The target is a SEC-C motif-containing protein from Bacillaceae. Its binding site, built from helices, loops and strands, mixes aromatic and other nonpolar side chains with charged ones.

Target sequence: MAKKKERMCPCGSRMQFSDCCKYPKDGNTPDEIKNNITKIVISTFNDIGETRGETCLYVSTLVKDLLNESGIKSYVVAGSSKWKGVPIFYDWKPPIQFHAWVVTEYGEIVDLACDALNERRDMIGRIGINTPPRCWKKELDDREYIEKDLGARSLQFDKSYTGIRDRAFKILKK

The starting design is a helical minibinder of 74 residues: SLSEAIVLASILKARIREILRRMGVDPDEGVRLVMNGDQGEFERFVEELRGKASPEDFEELVRLMRETRRPRDQ

Modelled complex:
Amino acid sequence: MAKKKERMCPCGSRMQFSDCCKYPKDGNTPDEIKNNITKIVISTFNDIGETRGETCLYVSTLVKDLLNESGIKSYVVAGSSKWKGVPIFYDWKPPIQFHAWVVTEYGEIVDLACDALNERRDMIGRIGINTPPRCWKKELDDREYIEKDLGARSLQFDKSYTGIRDRAFKILKK
Amino acid sequence: SLSEAIVLASILKARIREILRRMGVDPDEGVRLVMNGDQGEFERFVEELRGKASPEDFEELVRLMRETRRPRDQ
């Protein structure tokens, strides 16, 4: 029986997934890089007047592109997320209902969109709860991220995205 | 593919939000109605929009919203 070819890493390295991001490396994203990327993402979306809470694929793609410029491999994944003790979760009903986040080569889950759910008017007063805090961690005890689609995705052809990316990159390169 | 469909859905949602925002309409409410509203709720929303935008913006927005809804919303 012919051996099944493993998928290429969705990070875009052109390496096999098993040789790249599937099995986390030891270490973490340096704190300076985490803090800088987090500030850039928040500032960029505030500047254009768009909520991160409804644009999780754009947010995650930007995080991946900023990590790549910082020399750190990562990939965007689509799926669902559930929060312990909180009724709010992201359903998996593709193509419209999904959550997207980033997984770094260190196995860190990066979600810089989820805390912005409190900016959604349809959530205000709904259940009287706070949104989950944004995260950049290997291990999460307050939530579960369930990967559903690891396919390569690109927003690079979308003018709205490239405008967002270009703004963020100007800040990064200061 | 499913990955491509997710990208398209994200782009459509972002464009719908942008147009609604320019019209002074709550983009979160609009997206909620597109994604989760029954056909009656959706049609009432469309009629509310008719007076709030140029005919060109209205036609574009309605096209995008219908493209985003499930084909069998009835």
């Amino acid at each position: 029986m012919a051996k099944k070819k493993e998928r290429m890493c969705p990070c875009g390295s052109r390496m096999q997934f098993s040789d790249c991001c599937k099995y986390p490396k030891d270490g973490n994203t340096p704190d300076e890089i985490k803090n800088n990327i987090t500030k850039i993402v928040i500032s960029t979306f505030n500047d254009i007047g768009e909520t991160r809470g409804e644009t999780c694929l754009y947010v995650s793609t930007l995080v991946k592109d900023l990590l790549n410029e910082s020399g750190i491999k990562s990939y965007v994944v689509a799926g669902s997320s559930k929060w312990k003790g909180v009724p709010i979760f992201y359903d998996w009903k593709p193509p419209i209902q999904f959550h997207a986040w980033v997984v770094t080569e260190y196995g860190e889950i990066v979600d810089l969109a989820c805390d912005a759910l409190n900016e959604r008017r349809d959530m205000i007063g709904r259940i009287g709860i706070n949104t989950p805090p944004r995260c950049w961690k290997k291990e999460l005890d307050d939530r579960e991220y369930i990967e559903k689609d690891l396919g390569a995705r690109s927003l690079q052809f979308d003018k709205s995205y490239t405008g967002i990316r270009d703004r963020a990159f100007k800040i990064l390169k200061k | 593919s499913l990955s491509e469909a997710i990208v398209l859905a994200s782009i459509l949602k972002a464009r719908i939000r942008e147009i609604l925002r320019r019209m002074g309409v709550d983009p979160d409410e609009g997206v909620r109605l597109v994604m989760n509203g029954d056909q009656g709720e959706f049609e009432r929303f469309v009629e509310e929009l008719r007076g709030k935008a140029s005919p060109e913006d209205f036609e574009e927005l309605v096209r995008l919203m219908r493209e985003t809804r499930r084909p069998r919303d009835q």

All structures and binding effects here are predicted by computation, and none was measured in an experiment.

The binder's first helix supplies most of the starting interface, running from target W92 and P94, past L57 and Y58, to the acidic E50. Its second helix reaches target I96 and R120. Each design mutates the incumbent, meaning the best binder so far.

What happens when L2->M and V7->S are made together in the first helix? Predicted affinity falls sharply, and the starting design stays. Binder L2 rests against target W92 and P94, and binder V7 against target R153 and F157, but the variant cannot be placed reliably on the target. Disturbed nonpolar packing is a plausible cause, though neither mutation can be blamed alone.

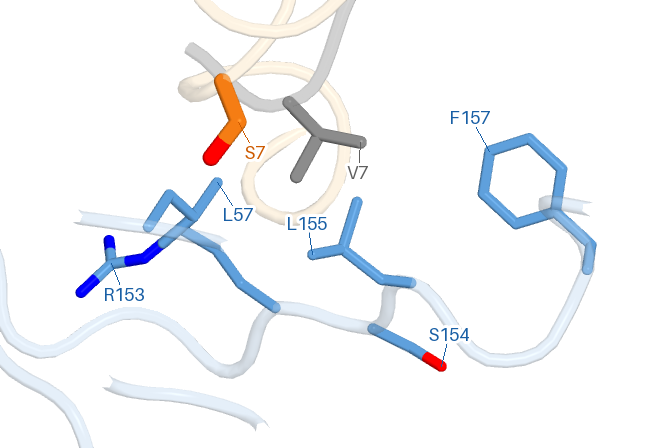
V7->S, with the variant laid onto the earlier pose: the old side chain is gray, the new one orange, and target residues including R153 and F157 blue. Dashes in these pictures mark polar contacts in a single prediction; only those that persist from model to model count as bonds in the text.

How does R21->G, at the far end of that helix, fare? It ranks far worse and is dropped. The arginine forms a salt bridge with target E50, whereas the glycine variant has no dependable modelled pose. Losing the charge pair may be responsible, and glycine's flexibility could also weaken the helix.

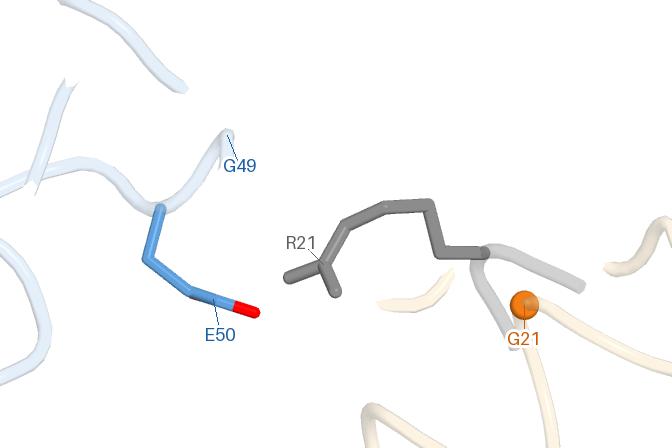
R21->G beside target G49 and E50.

What does A14->F do in the middle of the first helix? It is expected to enhance affinity greatly, and this design becomes the incumbent. Alanine reaches only target Y58, while phenylalanine also meets E50, T55, S160 and I164, suggesting that the ring fills space left empty by a methyl group. Nearby, binder K13 gains a hydrogen bond to the backbone of target E54, and binder E18 gains one to target S160, although binder V7 loses touch with target F157.

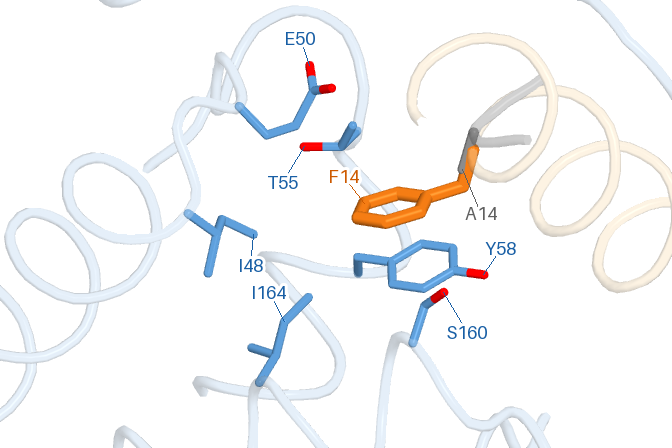
A14->F among target E50, T55, Y58, S160 and I164.

What about M35->G in the second helix? The design scores below the incumbent, so methionine stays. Its side chain lies against target I96, while glycine makes no lasting contact with the target. The likely cost is the loss of nonpolar cover for that loop residue, perhaps along with some helix stability.

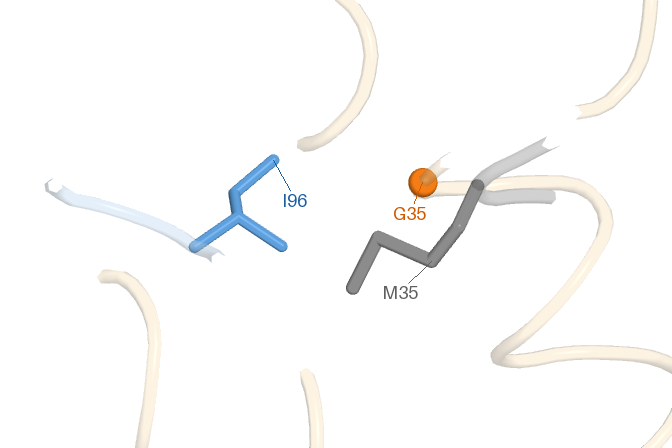
M35->G next to target I96.

How does the calculation treat P71->L in the fourth helix? The mutation is favored and joins F14 in the incumbent. Proline has no consistent partner on the target, but leucine reaches target I96. The added hydrophobic contact may explain the gain, as may replacing a residue that fits poorly in helices. The design advances even though binder K13 loses its salt bridge and hydrogen bond to target E54.

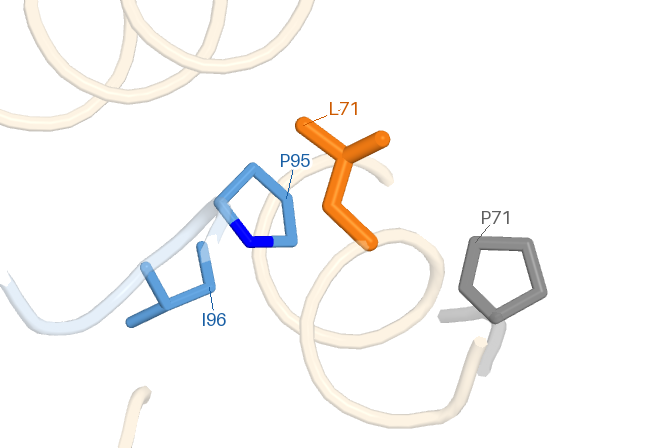
P71->L near target P95 and I96, with the old binder laid onto the new pose.

Where does R17->S, back in the first helix, rank? It ranks worse and is set aside. Arginine lies along target E50 and E54 and forms a salt bridge with E50, whereas serine offers only a hydrogen bond to E50. A short, neutral side chain seems a poor substitute for a long, positive one at this acidic patch.

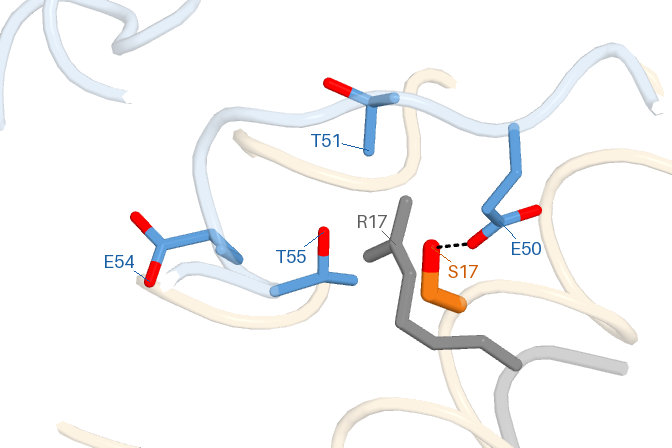
R17->S with target E50, T51, E54 and T55.

Does the neighboring mutation E18->L make a difference? Predicted affinity is essentially unchanged, and E18 stays. The glutamate's hydrogen bond to target S160 gives way to a glancing contact from leucine, while binder D28 picks up contact with target R120. That hydrogen bond appears to contribute little on balance.

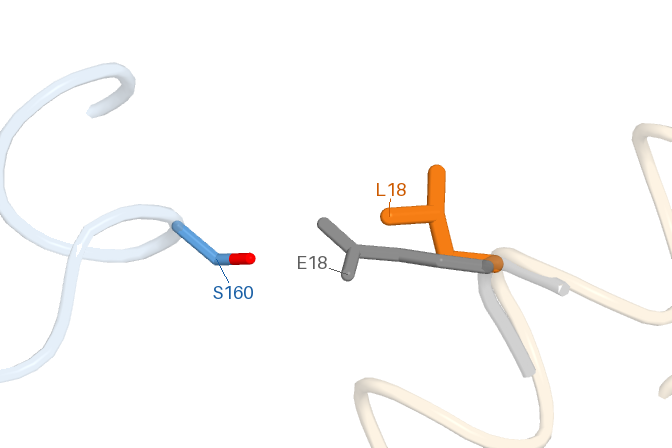
E18->L beside target S160.

What comes of S10->F in the first helix? It is expected to reduce affinity, so the incumbent keeps serine. Serine sits against target L57, and phenylalanine extends to T55, C56, Y58 and F98 as well. Binder K13 regains its bonds to target E54, while binder L2 loses contact with target W92. The added contacts do not explain the decline, though the ring may be too bulky for the helix to sit comfortably.

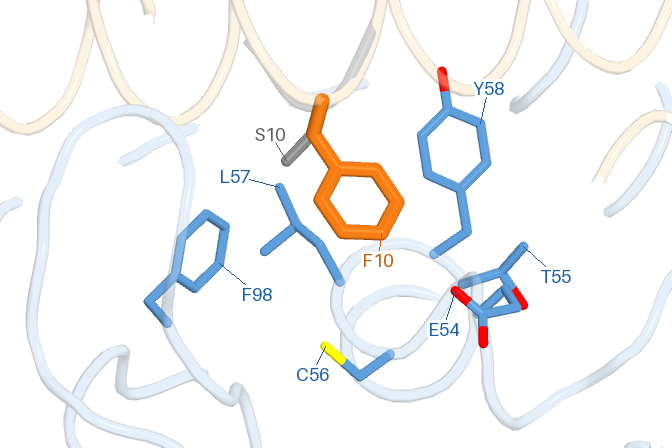
S10->F among target T55, C56, L57, Y58 and F98.

How does M35->L compare with the incumbent? The two rank about level, and methionine is retained. Leucine still touches target I96, although binder I6 loses contact with target P95. Taken with the glycine result, this suggests that the position benefits from a sizable nonpolar side chain without being particular about its shape.

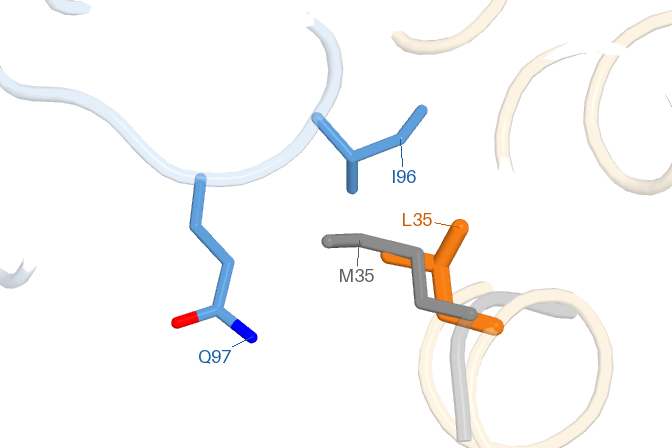
M35->L near target I96 and Q97.

What follows from pairing A5->E with E18->Q? The ranking hardly moves, and neither is carried forward. At binder position 5, glutamate leans on target P95 as alanine does, and at position 18, glutamine preserves the hydrogen bond to target S160. Both positions keep their partners, which fits the neutral result.

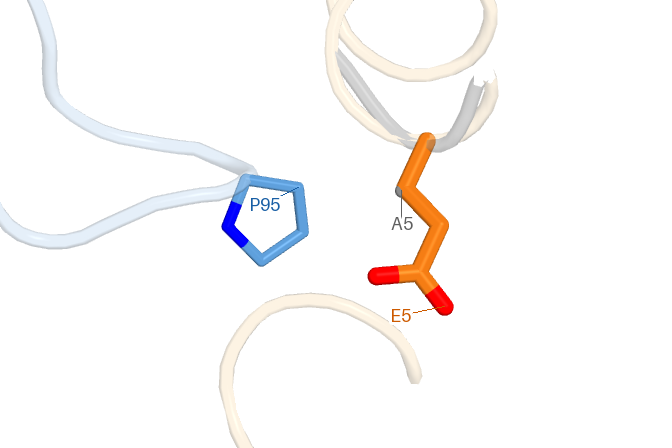
A5->E against target P95.

Does R32->H in the second helix shift the prediction? It scores about the same, leaving the incumbent in place. Arginine only grazes target D122, and histidine has no persistent target contact, so there is probably little interaction to lose.

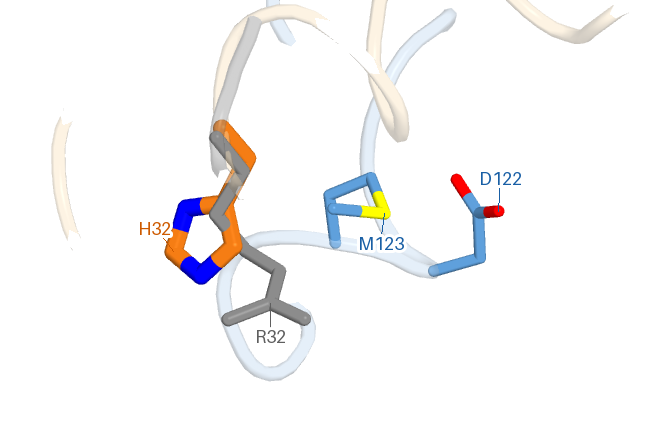
R32->H near target D122 and M123.

What is the effect of I11->M in the first helix? Predicted affinity holds steady, and isoleucine remains. It nestles against target L155, F157 and D158, while methionine keeps L155 and D158 but misses F157. Another nonpolar side chain of similar size apparently serves this loop about as well.

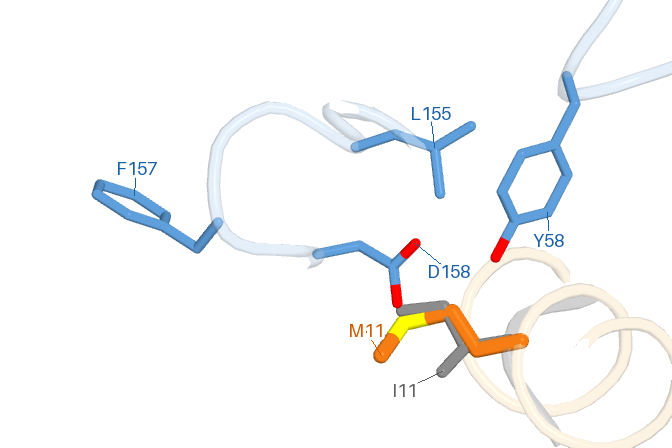
I11->M with target Y58, L155, F157 and D158.

How do E29->M in the second helix and T68->Y in the fourth fare together? Predicted affinity rises, and both enter the incumbent. Threonine only brushes target I96, whereas tyrosine settles against it. Binder E29 has a marginal contact with target D122, and M29 has no regular partner. Binder K13 also recovers its salt bridge and hydrogen bond to target E54. The tyrosine's packing is a tempting explanation, but removing a negative charge near an aspartate could help too, and this design cannot separate the two.

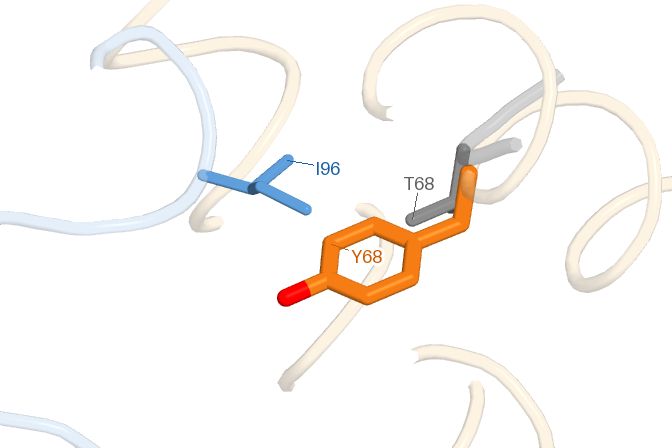
T68->Y beside target I96.

What does R17->Y do to this incumbent? It is strongly disfavored by the calculation, and arginine stays. Tyrosine merely skims target E50 and E54, giving up arginine's close packing and its salt bridge to E50. Since both a small and a large neutral replacement rank worse, positive charge on a long, flexible side chain is probably what suits this position.

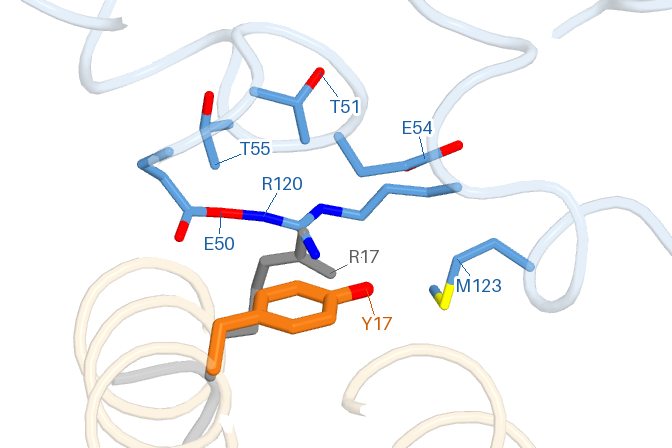
R17->Y with target E50, E54, R120 and M123.

How does S3->A, near the binder's N-terminus, score? It comes out roughly even with the incumbent and is not adopted. Serine hydrogen-bonds to target D149 and touches G151. The alanine variant holds D149 through a backbone hydrogen bond and touches target G151 and R153, so the hydroxyl looks dispensable.

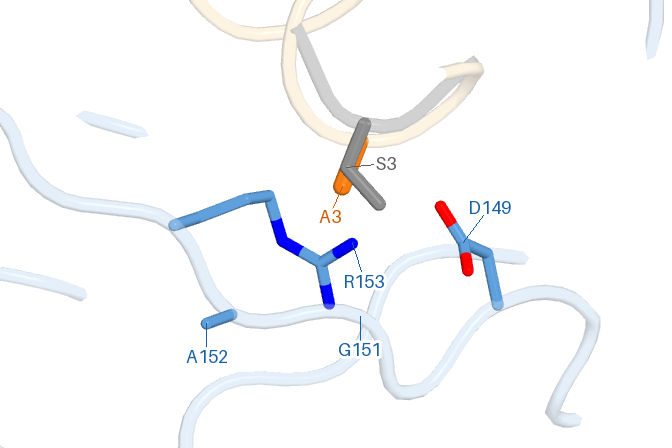
S3->A near target D149, G151, A152 and R153.

The best design overall carries A14->F, E29->M, T68->Y and P71->L. It ranks far better than the start, and its interface is modelled with confidence.

Its sequence is: SLSEAIVLASILKFRIREILRRMGVDPDMGVRLVMNGDQGEFERFVEELRGKASPEDFEELVRLMREYRRLRDQ

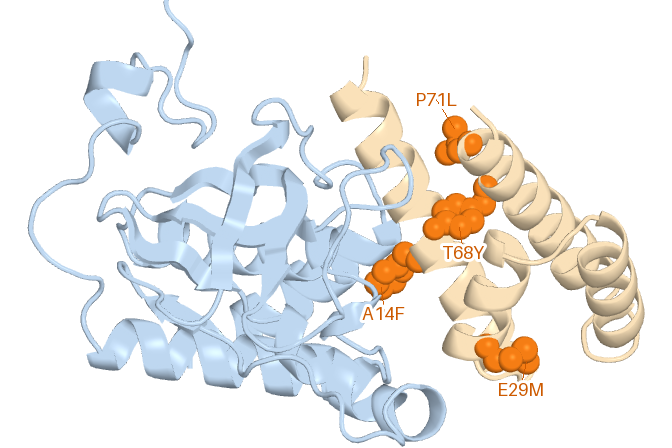
The whole final complex, with the target pale blue, the binder pale orange and side chains that differ from the start as orange spheres.

The predictions favor a binder whose first helix carries most of the interface. They reward an aromatic ring at binder position 14, against target T55, Y58 and I164, and arginines at binder positions 17 and 21 to pair with target E50. Nonpolar residues at binder positions 2 and 7 look worth keeping, though they were changed only together.

The calculation also favors hydrophobic cover for target P95 and I96. In the best design, binder L71 lies on target P95, while binder Y68 and R72 meet target I96. Methionine or leucine at binder position 35 covers I96 in earlier designs, although M35 is no longer among the final contacts. Binder positions 3, 5, 11, 18 and 32 tolerate the substitutions tried.

The changes to avoid in the binder, by these predictions, are neutral replacements for R17, glycine at 21 or 35, and phenylalanine at 10, where a small serine ranks better despite touching less of the target.